Refining a minibinder against a putative zinc ribbon protein

The target, a putative zinc ribbon domain-containing protein from Bacillota: MPHKNCQSCGMPLVSREGHQGGTEVDGTRSTSYCKICYQNGKFTAPDMTLEQMREIVKQKLGEFGIPKFLRGLFTRNLHKLDRWTK

The starting binder, 64 residues long: QSFAELVLKFFKKKIKKKGKKLDENIAEAMWEIAEEYKEHPEEFKEVETKENKKELKKLIKELD

Backbone model:
């Protein structure tokens, strides 16, 4: 089964706007990583750390108007995603 | 009104208020959090403080 959430940033891959997967080298849609994180078979920010990703996601949630005490709920499990596991 | 009900109410109002400017991925993520709250309420106890509840009520009022 394809992943429900981006294995880099944790955001859902499917929404009302359709599948938000990034692209592989051959132009096919990724089933694991979203278009913000992954393009042309590569991560857009390949050197980003897990903690930097958590901060970026929290920042986007804040811009959307999510209060600080709820933002951690969205990012607490990022360490389990395929990009961040070894 | 419980903390969980306030969180859900806040999410519903936030989604409705954004209208055409809604980020659909963030909206879906908010629904995922609400579902996780129902299934694993113990993981949310740390954020269920009197101060956070007060802030939620304030934020909900601001969306009215």
């Amino acid at each position: 089964m394809p992943h429900k959430n981006c294995q880099s940033c944790g955001m859902p891959l499917v929404s009302r706007e359709g599948h938000q997967g990034g692209t592989e080298v051959d132009g096919t849609r990724s089933t694991s990583y979203c278009k913000i994180c992954y393009q042309n078979g590569k991560f857009t920010a390949p050197d980003m750390t897990l903690e930097q990703m958590r901060e970026i996601v929290k920042q986007k949630l804040g811009e959307f108007g999510i209060p600080k005490f709820l933002r951690g709920l969205f990012t607490r499990n990022l360490h389990k995603l395929d990009r961040w596991t070894k | 009104q419980s903390f969980a009900e306030l969180v859900l109410k806040f999410f519903k109002k936030k989604i409705k208020k954004k209208g055409k400017k809604l980020d659909e991925n963030i909206a879906e993520a908010m629904w995922e959090i609400a579902e996780e709250y129902k299934e694993h309420p113990e993981e949310f106890k740390e954020v269920e403080t009197k101060e956070n509840k007060k802030e939620l009520k304030k934020l909900i009022k601001e969306l009215d």

The site has two parts. One is a largely hydrophobic, mostly helical patch formed by the target's F64, I66, P67, F69, L70, L73 and F74, with R76 at its edge. The other is a more polar set of loops that includes the target's N5, M11, P12, S15, R16 and E17. Nothing here was measured: all structures and all effects on binding are a model's predictions. Each step swaps one or more binder residues in the current lead, which is initially the starting binder.

The first step is E28→D, and predicted binding is reduced. Both acids touch the target's P12, but aspartate is one carbon shorter and less comfortable in a helix, which may count against it in helix 2. The salt bridge from the binder's E36 to the target's R76 also disappears.

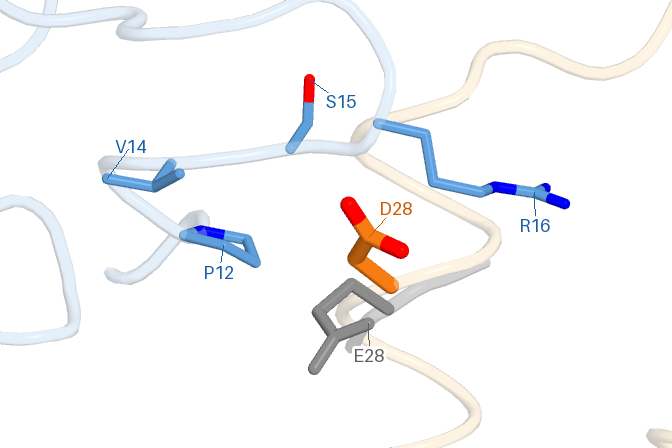
E28→D beside the target's P12, V14, S15 and R16, with the old side chain gray, the new one orange and the target blue. Here and below, any dashes link polar atoms that lie close in one sampled model; the text follows the consensus of the predictions, so the two can differ.

F11→I is predicted to weaken binding. The phenylalanine in helix 1 rests against the target's L70, whereas isoleucine makes no lasting contact. Both are hydrophobic, so the likely difference is reach: the shorter, branched side chain does not span the gap.

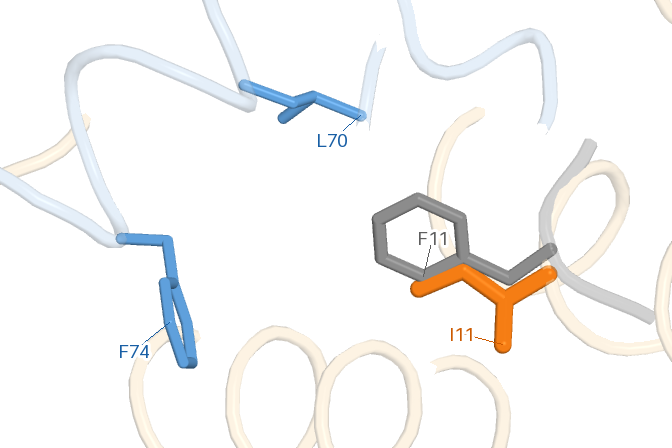
F11→I with the target's L70 and F74.

With E28→Y, the predicted effect is negative. Tyrosine meets the target's P12 as glutamate does, so the large ring finds no new partner. Meanwhile the binder's E36 and E43 both lose their salt bridges to the target's R76. The starting design remains the current lead.

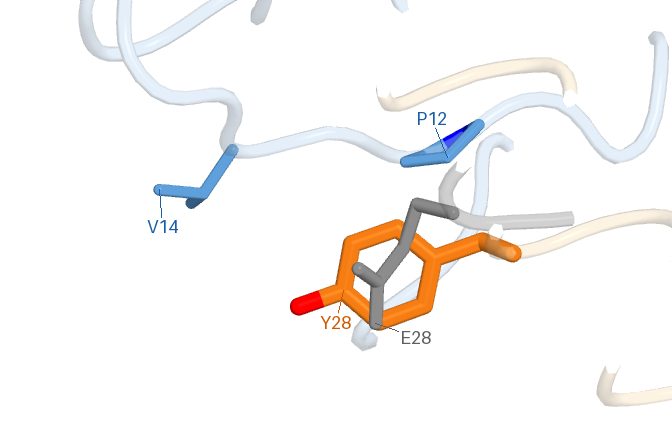
E28→Y with the target's P12 and V14.

The next step combines E24→P, N25→M and K58→R, and predicted binding is greatly improved. At the beginning of helix 2, methionine trades the asparagine's hydrogen bond with the target's S15 for a place among the target's M11, Q20, C34 and I36. Proline gives up a salt bridge to the target's R16 but still lies against R16 and E17, and its rigid ring suits a helix's first turn. Position 58 has no stable contact either way. Better burial and a stiffer backbone are plausible causes, though their shares cannot be separated. All three swaps enter the current lead.

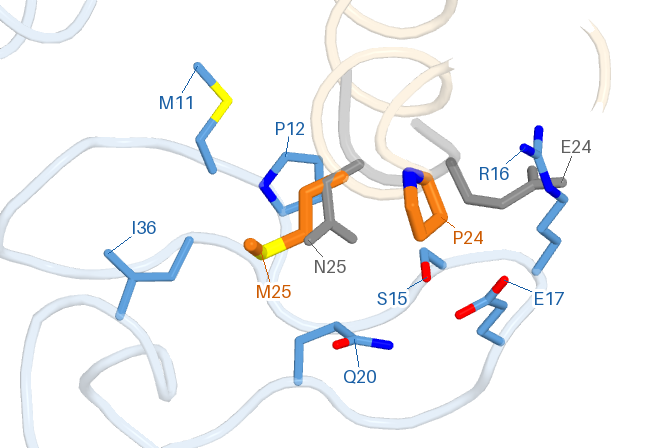
N25→M and E24→P among the target's M11, P12, S15, R16, E17, Q20 and I36.

F44→Q is predicted to weaken binding sharply. Glutamine in helix 3 keeps the phenylalanine's contact with the target's L73 and even adds a hydrogen bond to R76. However, the binder's I33 loses the target's L73 and its M30 loses F74. The ring may support a hydrophobic cluster that an exposed hydrogen bond cannot replace.

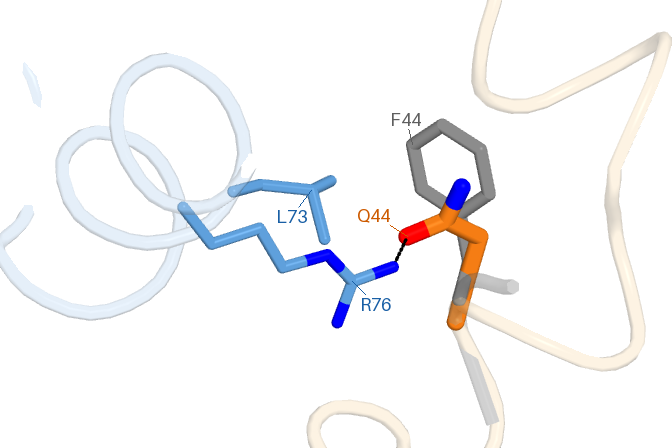
F44→Q with the target's L73 and R76.

Together, F10→L, K14→R and L59→F have a strongly negative predicted effect. F10 covers the target's I66, P67 and L70, while leucine reaches only P67. Arginine lies along the target's F64 and G65 without the lysine's hydrogen bond to the F64 backbone, and F59 adds the target's G65 to an existing P67 contact. Thinner coverage at position 10 is one possible cause.

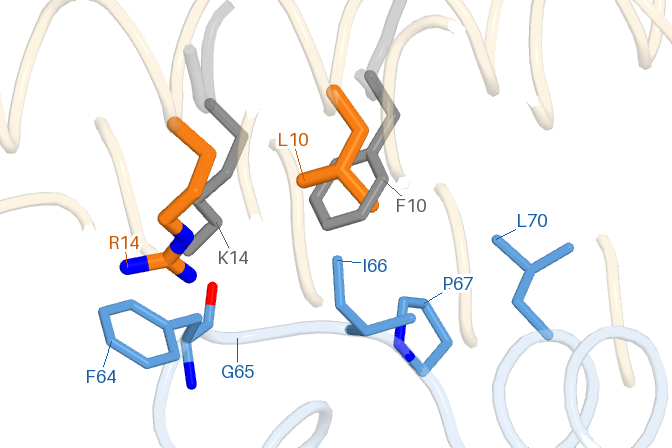
F10→L and K14→R near the target's F64, G65, I66, P67 and L70.

After K14→M, P24→D and E32→I, predicted binding is greatly reduced. Methionine leaves the target's F64 backbone and G65 for I66. Aspartate forms a salt bridge with the target's R16 but lacks proline's rigidity. Isoleucine touches the target's F74, abandoning the glutamate's hydrogen bond to N5 and its contact with P12. The new contacts evidently do not make up for what the set gives away.

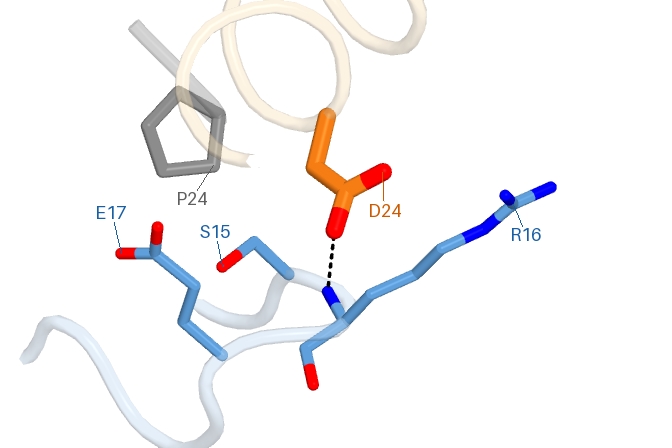
P24→D with the target's S15, R16 and E17.

The combination F10→Y, K14→L and L59→G is predicted to weaken binding. Tyrosine hydrogen-bonds to the backbone of the target's G65 and keeps P67, but loses I66 and L70. L14 touches the target's G65 without the lysine's hydrogen bond. Glycine removes the contact from position 59 to the target's P67 and may loosen helix 4. This step alone cannot assign the blame.

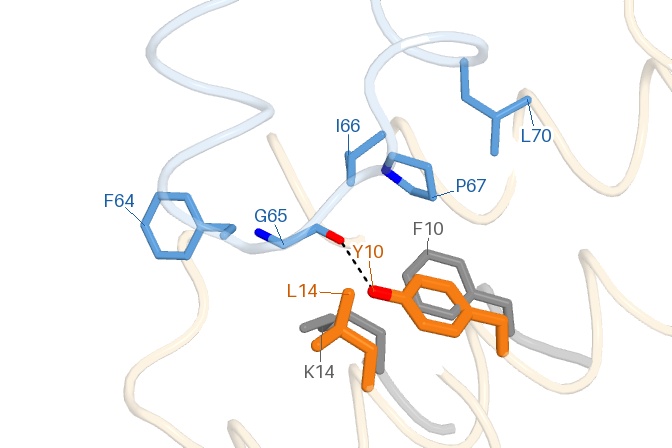
F10→Y and K14→L near the target's F64, G65, I66, P67 and L70.

L8→K leaves predicted binding essentially unchanged. Neither side chain at this helix 1 position engages the target, which probably explains why a charge is tolerated. The current lead keeps its leucine.

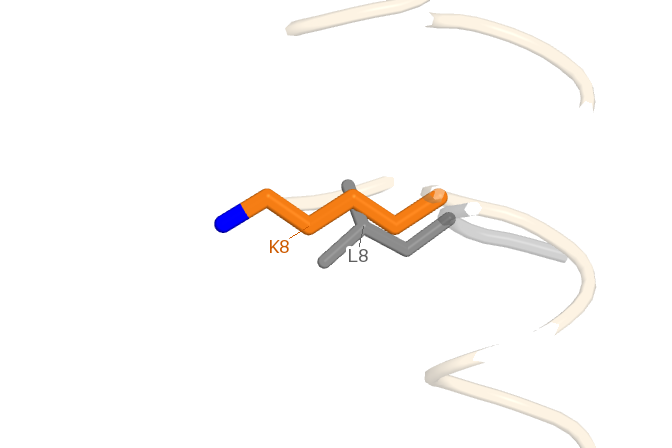
L8→K, with no target residue close enough to be drawn.

For E32→N, the predicted effect is negative. Glutamate in helix 2 hydrogen-bonds to the target's N5 and leans on P12. Asparagine can form hydrogen bonds too, but it appears too short here, missing N5 and only grazing P12.

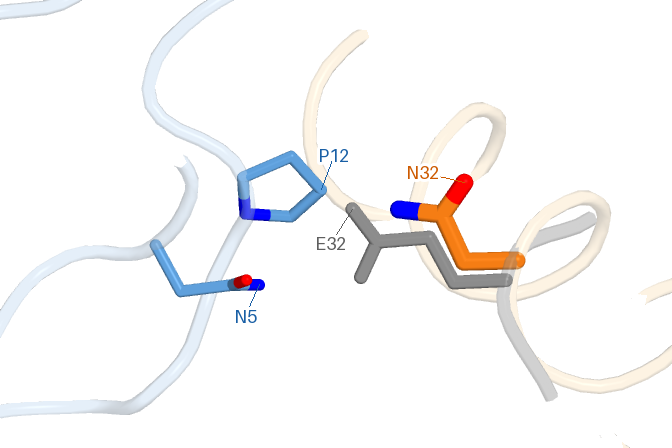
E32→N with the target's N5 and P12.

E28→Q, E32→R and E36→I together are predicted to weaken binding greatly. Glutamine keeps the target's P12 and adds M11, while arginine leaves the target's N5 and P12 for F74. The binder's new I36 cannot form the salt bridge to the target's R76 and scarcely reaches L73. The whole binder shifts on the site, perhaps because this face of helix 2 has lost the polar links that position it.

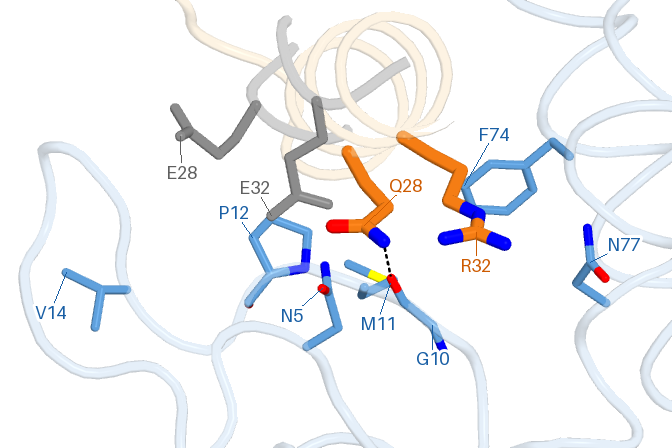
E28→Q and E32→R near the target's N5, M11, P12, F74 and N77.

With K14→L on its own, predicted binding is improved. The hydrogen bond to the target's F64 backbone and the G65 contact go, and leucine settles against the target's I66. The binder's F11 also reaches that I66, and its K18 regains the target's F64. A compact hydrophobic side chain seems to suit this patch better than a flexible, charged one. The swap joins the current lead, and it suggests that the earlier loss with F10→Y and L59→G came from one or both of those companions.

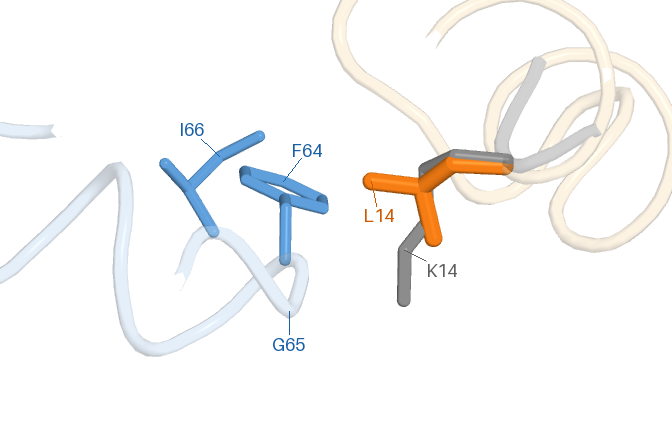
K14→L with the target's F64, G65 and I66.

Next come E36→L, E55→D and L56→A, and predicted binding is reduced. Leucine merely brushes the target's R76, where glutamate forms a salt bridge. In helix 4, D55 preserves the contact with the target's F69, but alanine retains little of L56's hold on that ring. Either the lost charge pair or the smaller side chains could be responsible.

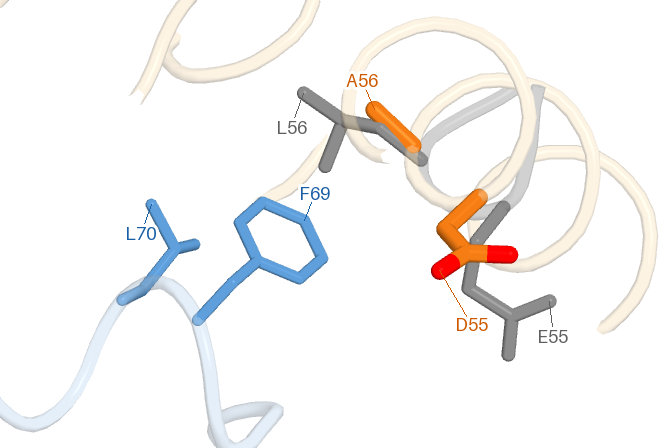
E55→D and L56→A with the target's F69 and L70.

The charge reversal K53→E has a neutral predicted effect. This helix 4 position makes no persistent contact with the target as either lysine or glutamate, and the current lead stays as it is.

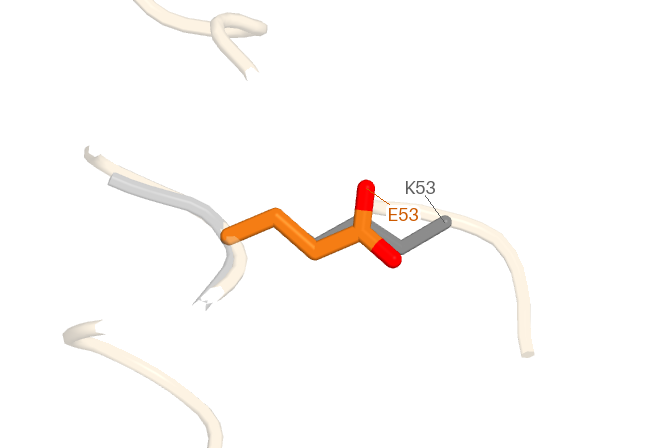
K53→E, with no target residue near enough to appear.

P24→L has a strongly negative predicted effect. Both residues touch the target's E17, so their own contacts do not explain the drop. Nearby, the binder's M25 loses the target's I36, and farther off L14 loses the target's I66. Proline may matter chiefly by fixing the backbone where helix 2 begins.

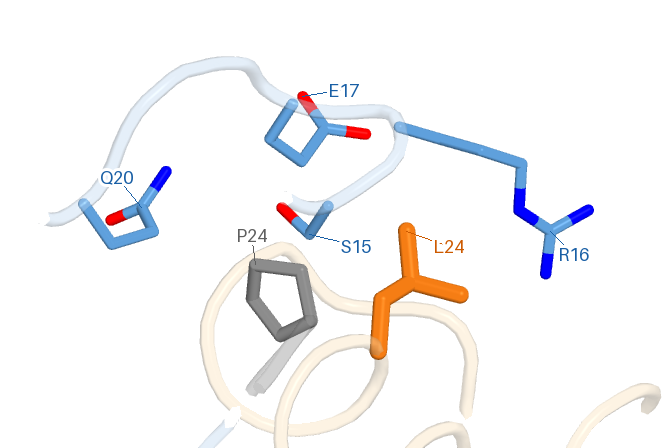
P24→L with the target's S15, R16, E17 and Q20.

I33→S is predicted to weaken binding markedly. Isoleucine in helix 2 bridges the target's L73 and F74, while serine reaches only F74. A small polar group probably leaves a gap in the hydrophobic center of the interface, where its hydroxyl is poorly accommodated.

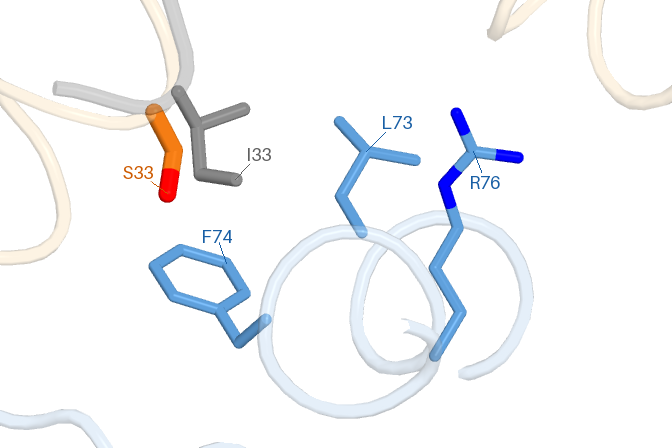
I33→S with the target's L73, F74 and R76.

With E32→T, predicted binding is reduced. Threonine keeps neither the hydrogen bond to the target's N5 nor the contact with P12. As with asparagine, polarity seems insufficient without glutamate's length.

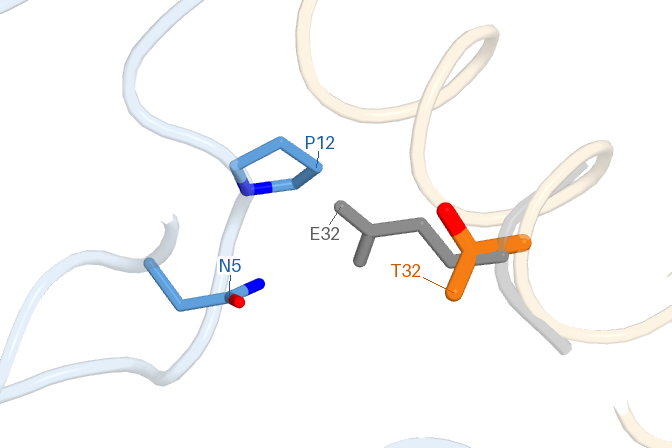
E32→T with the target's N5 and P12.

K18→L is predicted to strengthen binding. Both side chains in helix 1 lie against the target's F64, but leucine offers the ring a branched, uncharged surface. In the adjoining binder loop, the backbones of G19 and L22 now hydrogen-bond to the target's R16, and the binder's I26 gains the target's M11, although M25 loses the target's I36. The benefit may come partly from this reseating of the loop. The current lead takes up the swap.

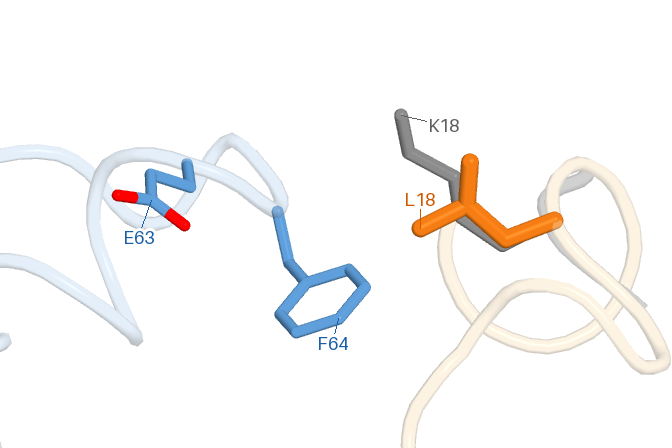
K18→L with the target's E63 and F64.

After P24→N, predicted binding is greatly reduced. Asparagine gains a hydrogen bond to the target's E17 but drops proline's contact with R16, and the binder's G19 and L22 lose their backbone bonds to that arginine. Acidic, hydrophobic and neutral polar residues have all appeared here in poorer designs, which supports a role for proline's backbone constraint.

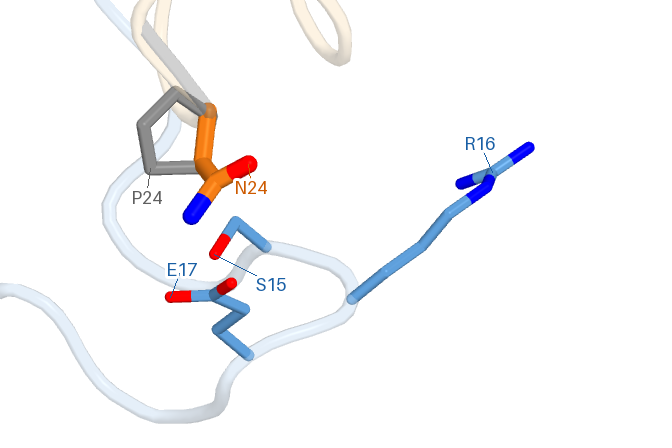
P24→N with the target's S15, R16 and E17.

The best design overall carries K14→L, K18→L, E24→P, N25→M and K58→R. Its predicted binding is greatly improved over the start, and its interface is modelled with confidence.

Its sequence: QSFAELVLKFFKKLIKKLGKKLDPMIAEAMWEIAEEYKEHPEEFKEVETKENKKELKRLIKELD

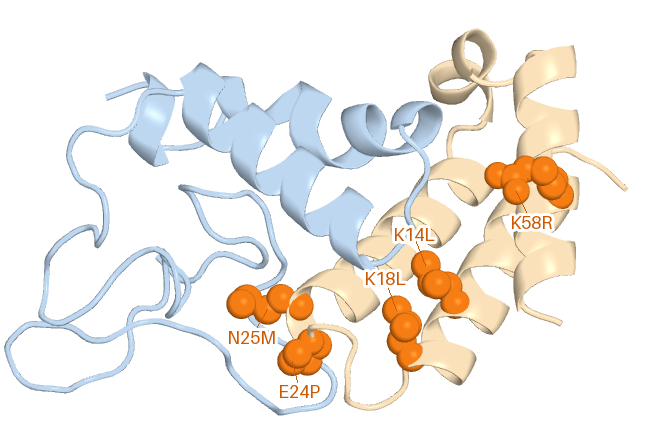
The whole final complex, with the target pale blue, the binder pale orange and the side chains that differ from the start as orange spheres.

Across the target's hydrophobic patch, the predictions favor well-fitted nonpolar side chains. These are the binder's F11 against the target's L70 and F74, I33 against L73 and F74, and F44 against L73, along with leucines at 14 and 18 for the target's I66 and F64. The binder's F10 and L59 cover the target's P67, though they were changed only in combinations.

Toward the target's loops, the predictions favor proline at binder position 24, with a preceding loop whose backbone can meet the target's R16. Methionine at 25 fits among the target's M11, Q20 and C34, but its contribution was never isolated. Glutamate is preferred at binder position 28, beside the target's P12, and at 32, where it reaches the target's N5. The binder's E36 and E43 pair with the target's R76 and look worth keeping, on less direct evidence. Binder positions 8 and 53 tolerate the changes tried.

The swaps to avoid, by these predictions, shrink a hydrophobic anchor or make it polar, shorten the glutamates at 28 and 32, or remove the proline. A new hydrogen bond or salt bridge is not expected to help if the surrounding fit is lost in making it.